# Reshaping a minibinder against an acyl-CoA thioesterase

The surface covered in this study is a patch of β-strands and neighboring loops on an acyl-CoA thioesterase from Hyphomicrobiales. A 93-residue minibinder lies across it with two helices and a short strand. None of these binders has been made or assayed, and all structures and binding effects are predictions.

Target sequence: MTDETWIETARIMVYPTDCDAQNHLNIAGYMRVFDIAIFQLFFRLGYTIVDLETQSIGWADVSHQISYLKEVKSGWPLFVRSAVVKIGRSSVGSVHEIVVEGTGEVAARLQATTVQFDLSARASLPVLDSVKNAAQERFASRLQAIPSAS

Starting binder: HERSLSEENLEILVAAFMSILEEAVEEGDREDAYRIVKHVVDNGFVSFNGIPFKPSREDLKRALEKVLRKAEKEGRDIAAEIVEEVLEELESQ

A model of the two together, with the target as the first chain:
Amino acid sequence: MTDETWIETARIMVYPTDCDAQNHLNIAGYMRVFDIAIFQLFFRLGYTIVDLETQSIGWADVSHQISYLKEVKSGWPLFVRSAVVKIGRSSVGSVHEIVVEGTGEVAARLQATTVQFDLSARASLPVLDSVKNAAQERFASRLQAIPSAS
Amino acid sequence: HERSLSEENLEILVAAFMSILEEAVEEGDREDAYRIVKHVVDNGFVSFNGIPFKPSREDLKRALEKVLRKAEKEGRDIAAEIVEEVLEELESQ
């Protein structure tokens, strides 16, 4: 537990409009929460509104691998914790967990691959130095724990 | 009545696949690149700057064919092999 570094990237309550007929958070609701968490992770690592609006720098999520572990209901408080687990030249691998506040149970887990993009040129870019440096500093133990291929 | 992806959105998909393939080959992790590309093909879901869109099967085929041509032109044999394998599986479904 204390060996793993996380950043809290979202804190929400489940709203009825995001639930299915059984009063459980629906798939679109989970995806919206994860999308928020991914954006917040990058902002917490130094990606800025200036990068987006002035330099047209954004990203493409190319893989969302989600495990749904526990149903959650309208009115339940959730938080999301996120971490960087891989930094490529133009991509970031991240993990996110939606946690039920109070019980500590993980309701869903996402493994995501995201590519840095020049939105006007529609081409990939190297990960911003600010983001890469912050991720390497904050998640050093996670990034150093990945074994080299022999 | 469905429409194919705009050429601009297709270019985004091509660039993203190229980037992941190139990185995986450089890192020696071709199985991971295969799984990521295959996952997009099987689930058909991509998000661009927070806006989700779902490439059609034809859009995915077009994107992978462009990636294959780029990889062959640039001499990226391992990336080309991965794309050929995914294309064969896409066509068999």
């Amino acid at each position: 537990m204390t060996d793993e570094t996380w950043i809290e990237t979202a804190r929400i309550m489940v709203y009825p409009t995001d639930c299915d007929a059984q009063n459980h958070l629906n798939i679109a609701g989970y995806m919206r929460v994860f999308d928020i968490a991914i954006f917040q992770l990058f902002f917490r690592l130094g990606y800025t509104i200036v990068d987006l609006e002035t330099q047209s720098i954004g990203w493409a999520d190319v893989s969302h691998q989600i495990s749904y572990l526990k149903e959650v209901k309208s009115g339940w408080p959730l938080f999301v914790r996120s971490a960087v687990v891989k930094i490529g030249r133009s991509s970031v691998g991240s993990v996110h967990e939606i946690v039920v506040e109070g019980t500590g149970e993980v309701a869903a887990r996402l493994q995501a691959t995201t590519v840095q993009f020049d939105l006007s040129a529609r081409a990939s870019l190297p990960v911003l130095d600010s983001v890469k440096n912050a991720a390497q500093e904050r998640f050093a133990s996670r990034l150093q724990a990945i074994p080299s291929a022999s | 009545h469905e429409r194919s992806l705009s050429e601009e959105n297709l270019e985004i998909l091509v660039a993203a696949f190229m980037s992941i393939l190139e990185e995986a080959v450089e890192e020696g992790d071709r199985e991971d690149a295969y799984r990521i590309v295959k996952h997009v093909v099987d689930n058909g879901f991509v998000s661009f700057n927070g806006i989700p869109f779902k490439p059609s099967r034809e859009d995915l085929k077009r994107a992978l064919e462009k990636v294959l041509r780029k990889a062959e032109k640039e001499g990226r044999d391992i990336a080309a092999e991965i794309v050929e394998e995914v294309l064969e599986e896409l066509e068999s479904q």

The binder's first helix runs over target V62, T113, V115 and F117, with acidic side chains reaching target K86, R89 and R122. Its second helix meets target H64 and Q65, and its strand pairs with the target backbone at W59 and D61. Each mutant is compared with the parent, meaning the best design up to that point.

## The first helix and its neighbors

I20V removes one carbon from a binder isoleucine that rests on target V62, T113 and V115. Its predicted effect is to leave binding about as it is. Valine only grazes those three residues, so a snug fit here seems dispensable. The parent keeps I20.

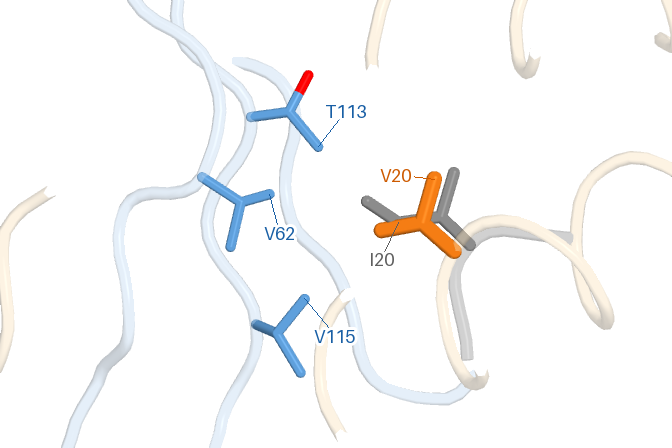
Binder mutation I20V beside target V62, T113 and V115, with the old side chain in gray, the new one in orange and target residues in blue. In every panel, a dashed line is a polar contact in that particular model; the text goes by what most predictions agree on, which may be fewer bonds.

A16I enlarges a binder alanine that lies just within reach of target V62, V115 and F117. Taken on its own, it appears neutral for modelled binding. Isoleucine packs against V62 and F117, but binder I20 loses its hold on target V115, so gains and losses may cancel. The mutation is not kept.

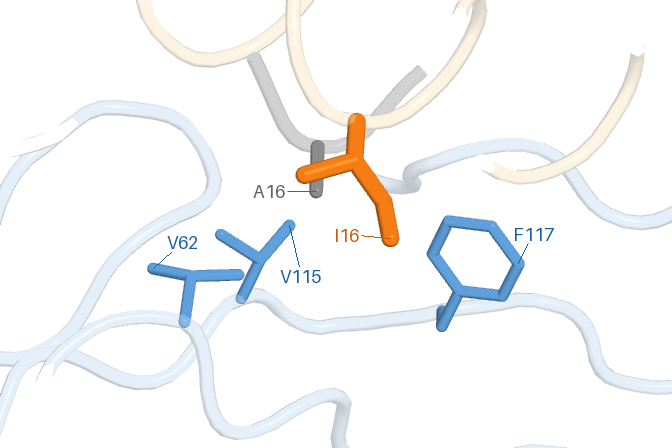
Binder mutation A16I with target V62, V115 and F117.

E23T/V46N/N49V changes the binder's helix and strand together. E23 hydrogen-bonds to the backbone of target R89, S90 and S91 and to the S91 side chain. V46 brushes target D61, while N49 pairs with the W59 backbone and touches L119. With these mutations in place, the binder is predicted to bind far more loosely. No reliable bound structure emerges, and the mutant is dropped. Losing the glutamate's hydrogen bonds is one plausible cause, though any of the three changes could contribute.

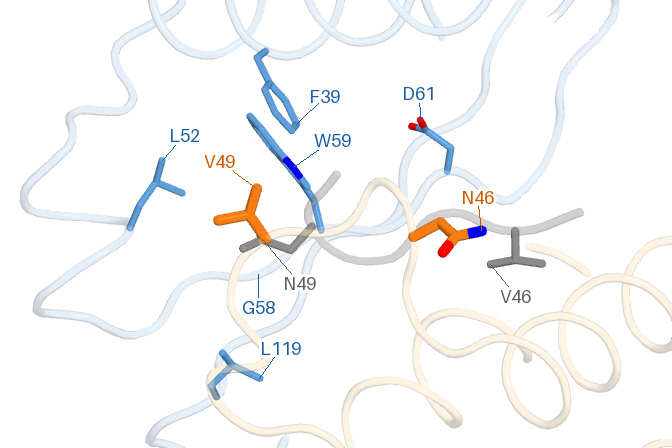
Binder mutations N49V and V46N with target F39, L52, G58, W59, D61 and L119.

I20Y puts an aromatic ring in place of the binder isoleucine over target V62, T113 and V115. What this does to predicted binding is weaken it. Tyrosine packs only on T113, and the salt bridge from binder E26 to target R89 disappears. The ring probably fits poorly beneath the helix, and I20 stays.

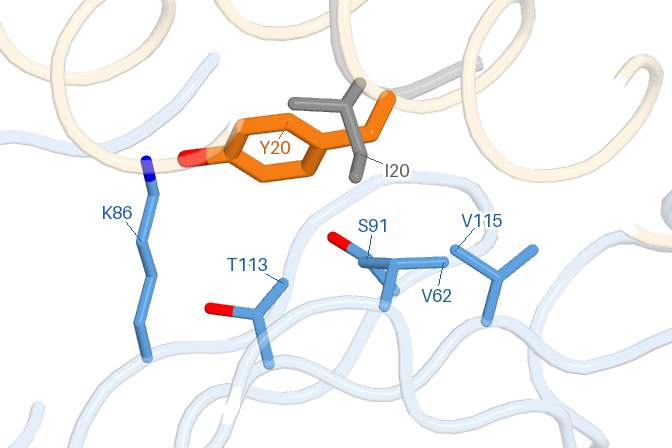
Binder mutation I20Y with target V62, K86, S91, T113 and V115.

I20F replaces the same isoleucine, on the same three target residues, with a ring lacking the hydroxyl. By itself, it appears to disfavor computed binding strongly, and it is discarded. The complex cannot be modelled with confidence, leaving it unclear why phenylalanine fares worse than tyrosine. Together, the substitutions suggest that position 20 has room for a compact aliphatic group but not a ring.

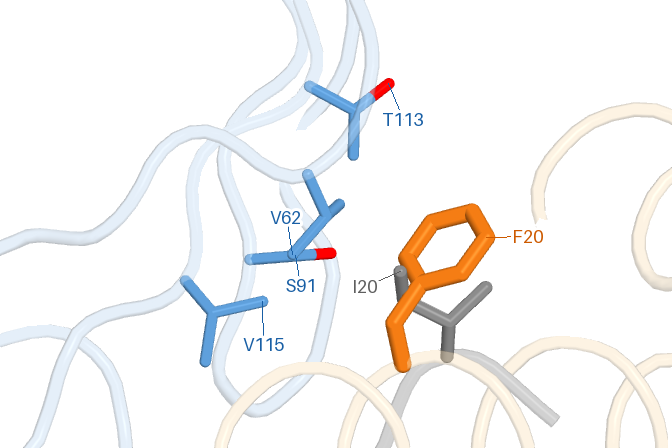
Binder mutation I20F with target V62, S91, T113 and V115.

S19F enlarges a binder serine that lightly touches target S90, V115 and S124. Once it is introduced, the binder is expected to hold the target much more weakly. There is no dependable structure to inspect, but a bulky ring may crowd this partly polar spot. The parent retains S19.

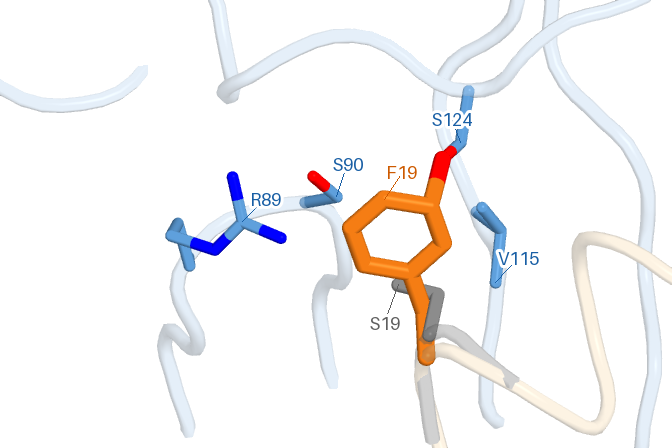
Binder mutation S19F with target R89, S90, V115 and S124.

E11H/E23Y/S47A alters three binder sites: E11 skims target R122, E23 grips the target's R89–S91 segment, and S47 pairs with target D61. The combination greatly weakens predicted binding and is set aside. Again the binder finds no convincing placement. Tyrosine is unlikely to reproduce a carboxylate's hydrogen bonds to the loop, but its effect cannot be separated from the other two mutations.

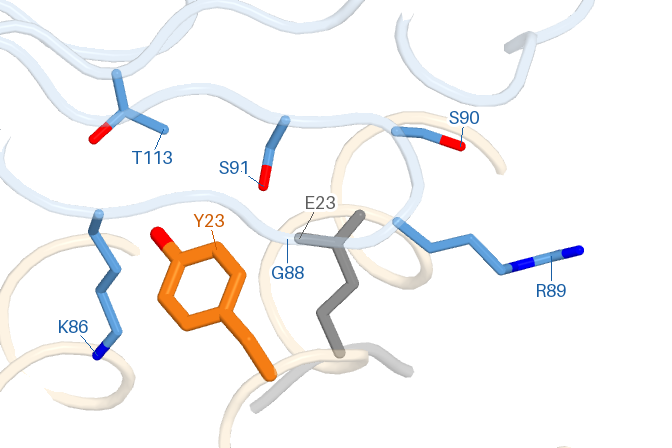
Binder mutation E23Y with target K86, G88, R89, S90, S91 and T113.

## The strand and the second helix

F48R puts a charge on the binder's strand, where phenylalanine packs against target A60, F117 and L119. Considered alone, it appears unfavorable for predicted binding. Arginine makes only glancing contact with target W59, A60 and L119, and binder I20 and N49 also lose packing. A charged group probably suits this nonpolar patch poorly, and F48 remains.

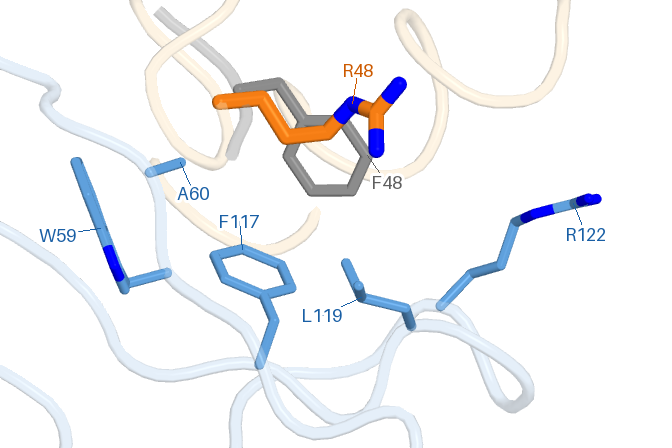
Binder mutation F48R with target W59, A60, F117, L119 and R122.

D32Y/F45Q replaces a binder aspartate that forms a salt bridge with target K86 and a phenylalanine that leans on target M31. With both installed, the binder is predicted to bind more tightly, and this mutant becomes the parent. Y32 hydrogen-bonds to target T113, while Q45 only brushes M31 and H64. Along the first helix, binder E11, A15 and A16 gain packing on target R122, A123 and V115, respectively, although I12 loses R122. The binder may be settling differently, but neither mutation can be credited alone.

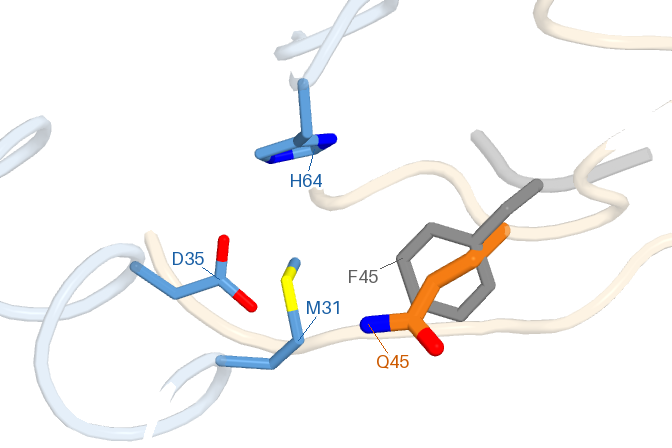
Binder mutation F45Q with target M31, D35 and H64.

H39N shortens a binder histidine that packs on target S63 and H64 and hydrogen-bonds to the H64 backbone. Its computed effect is to strengthen binding, so it is carried forward. Asparagine preserves those interactions and adds a hydrogen bond to S63, while binder Y32 and I36 gain packing on target K86 and T113. The compact amide may both match the strand's polar groups and let the helix sit closer.

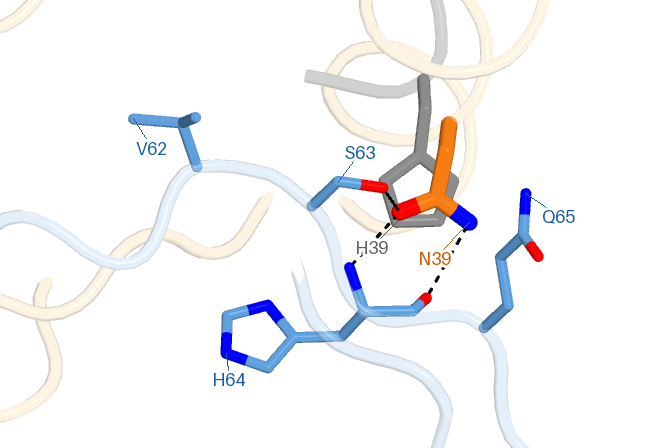
Binder mutation H39N with target V62, S63, H64 and Q65.

N39R exchanges that new asparagine, bonded to target S63 and H64, for a long, charged side chain. On its own, it appears to work against modelled binding. Arginine bonds to target Q65 instead, and the salt bridge between binder E22 and target R89 is lost. It seems to overshoot the groups that a shorter residue reaches, so N39 stays.

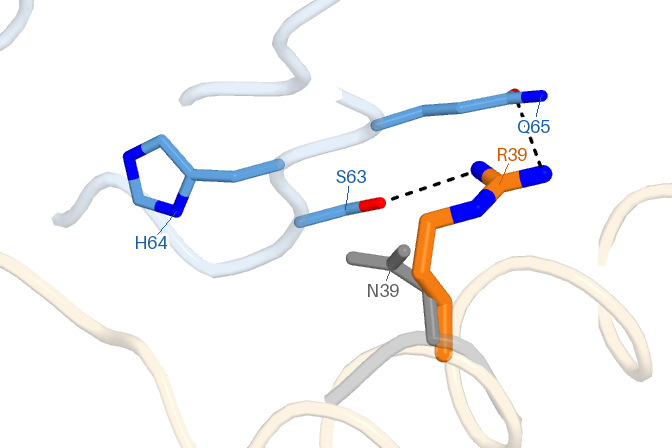
Binder mutation N39R with target S63, H64 and Q65.

## The nonpolar center

A16L enlarges the binder alanine that now rests on target V115. With leucine there, the binder is expected to bind more loosely, and the parent is unchanged. Leucine reaches target A60, V62, V115 and F117, but the binder's strand pays for it: S47 loses a hydrogen bond to target D35, N49 loses one to W59, and F48 trades A60 for F117. As with isoleucine in the earlier parent, extra bulk appears to displace neighboring contacts, here at a net cost.

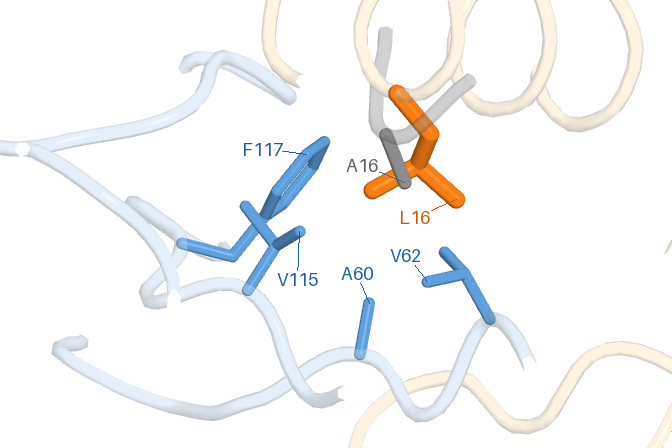
Binder mutation A16L with target A60, V62, V115 and F117.

F48I swaps the binder ring, which in this parent packs on target A60, for a branched aliphatic group. Predicted binding is left essentially unchanged, and F48 is retained. Isoleucine only skims target W59, A60 and L119. Arginine touched these just as lightly yet was unfavorable, which suggests that nonpolar character matters more here than close packing.

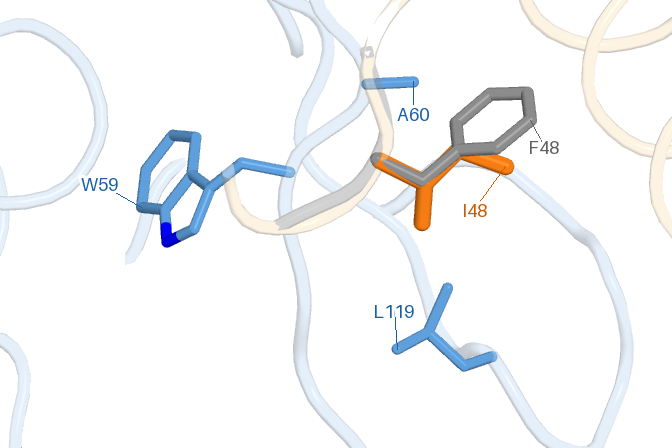
Binder mutation F48I with target W59, A60 and L119.

## Along the sides of both helices

N43F replaces a binder asparagine in the second helix that hydrogen-bonds to the backbone of target H64. Taken alone, it appears to favor computed binding, and it joins the parent. Phenylalanine packs against target M31, H64 and I66. Covering this largely nonpolar surface probably outweighs one hydrogen bond that water could also supply.

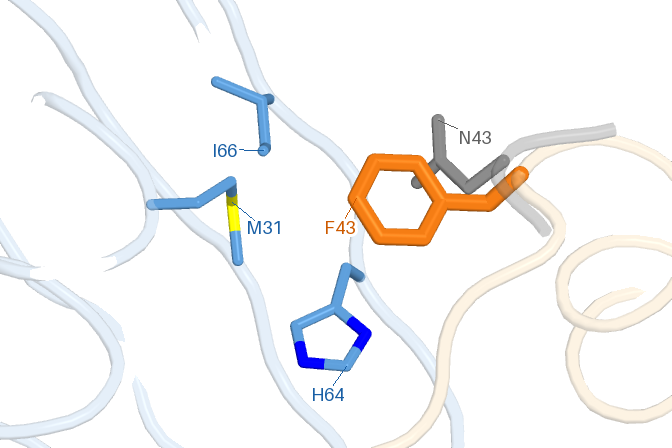
Binder mutation N43F with target M31, H64 and I66.

L13M/A15F/E23D alters the binder's first helix, where L13 grazes target V62, A15 sits on A123, and E23 bonds to R89, S90 and S91. Carrying all three, the binder is predicted to bind less tightly, and the mutant is not kept. F15 spreads over target F117, R122 and A123, but M13 has no lasting contact and D23 hardly reaches the loop. Binder E26 also loses its salt bridge to target R89. Aspartate keeps the charge but may be too short, although that change is not tested alone.

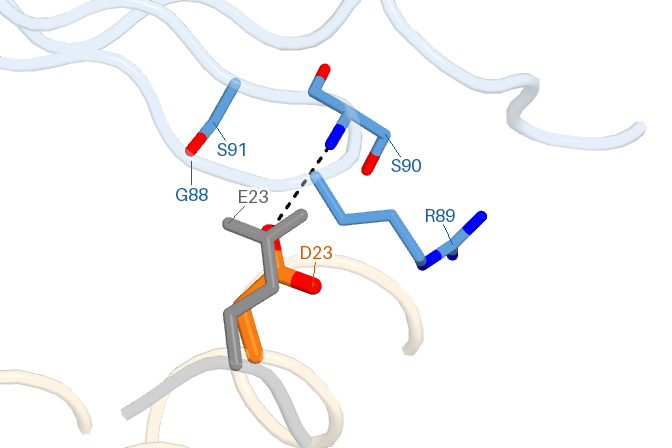
Binder mutation E23D with target G88, R89, S90 and S91.

R35N removes the charge from a binder residue with no persistent target contact. What it does to expected binding is leave it about the same. Asparagine also stays clear of the target, which likely explains the indifference. The parent keeps R35.

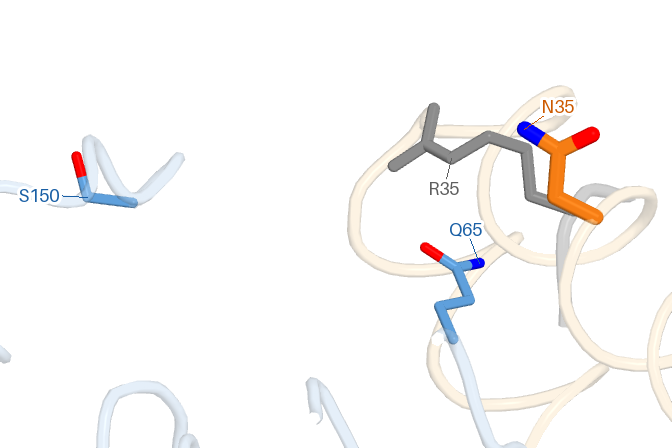
Binder mutation R35N with target Q65 and S150.

A15S/I36V/V40F touches both binder helices. A15 packs on target A123, I36 on S63 and T113, and V40 on V62. Taken as a set, the mutations appear to favor predicted binding, and this mutant becomes the parent. S15 adds hydrogen bonds to the side chain and backbone of target S124. V36 packs on S63 and bonds to it through its own backbone, while F40 only brushes V62 and S63. Binder F17 and V46 now pack on target V62, and the Q45 backbone bonds to H64, but N39 loses both its hydrogen bonds. The gain may come from the new polar contacts, the repacking, or both.

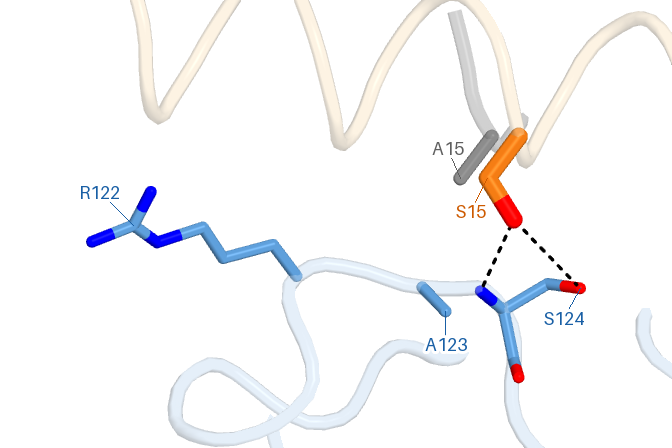
Binder mutation A15S with target R122, A123 and S124.

## What this surface asks of a binder

The best design carries A15S/D32Y/I36V/H39N/V40F/N43F/F45Q. It is predicted to bind far better than the starting binder, with a confidently modelled interface.

Final binder: HERSLSEENLEILVSAFMSILEEAVEEGDREYAYRVVKNFVDFGQVSFNGIPFKPSREDLKRALEKVLRKAEKEGRDIAAEIVEEVLEELESQ

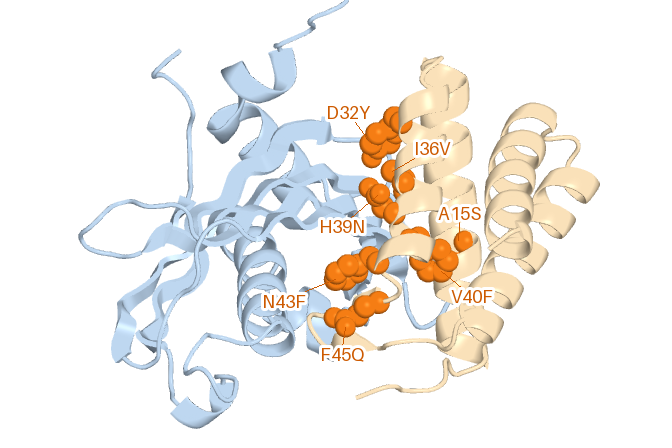
The whole final complex, with the target in pale blue, the binder in pale orange and side chains that differ from the start as orange spheres.

The predictions favor modestly sized nonpolar side chains over target V62 and V115: alanine at binder position 16, where isoleucine is tolerated, and isoleucine or valine at 20. Beside them, binder 47 and 49 pair with the target's strand at D61 and W59, with a nonpolar residue at 48. An aromatic ring is favored at binder 43, against target M31, H64 and I66.

Around this center, the models favor polar groups of suitable length. Binder E23 grips the target's R89–S91 segment, and every mutant that replaces it fares worse, though always alongside other mutations. In the final design, binder E8 and E11 pair with target R122, E22 with R89, and E27 with K86. Serine at binder 15 and tyrosine at 32 belong to favorable combinations, while asparagine at 39 is favored on its own, even though its hydrogen bonds do not persist to the end.

The predictions disfavor phenylalanine at binder 19, aromatic rings at 20, leucine at 16 and arginine at 39 or 48. On this surface, added bulk seems to help only where it leaves the strand pairing and loop contacts undisturbed.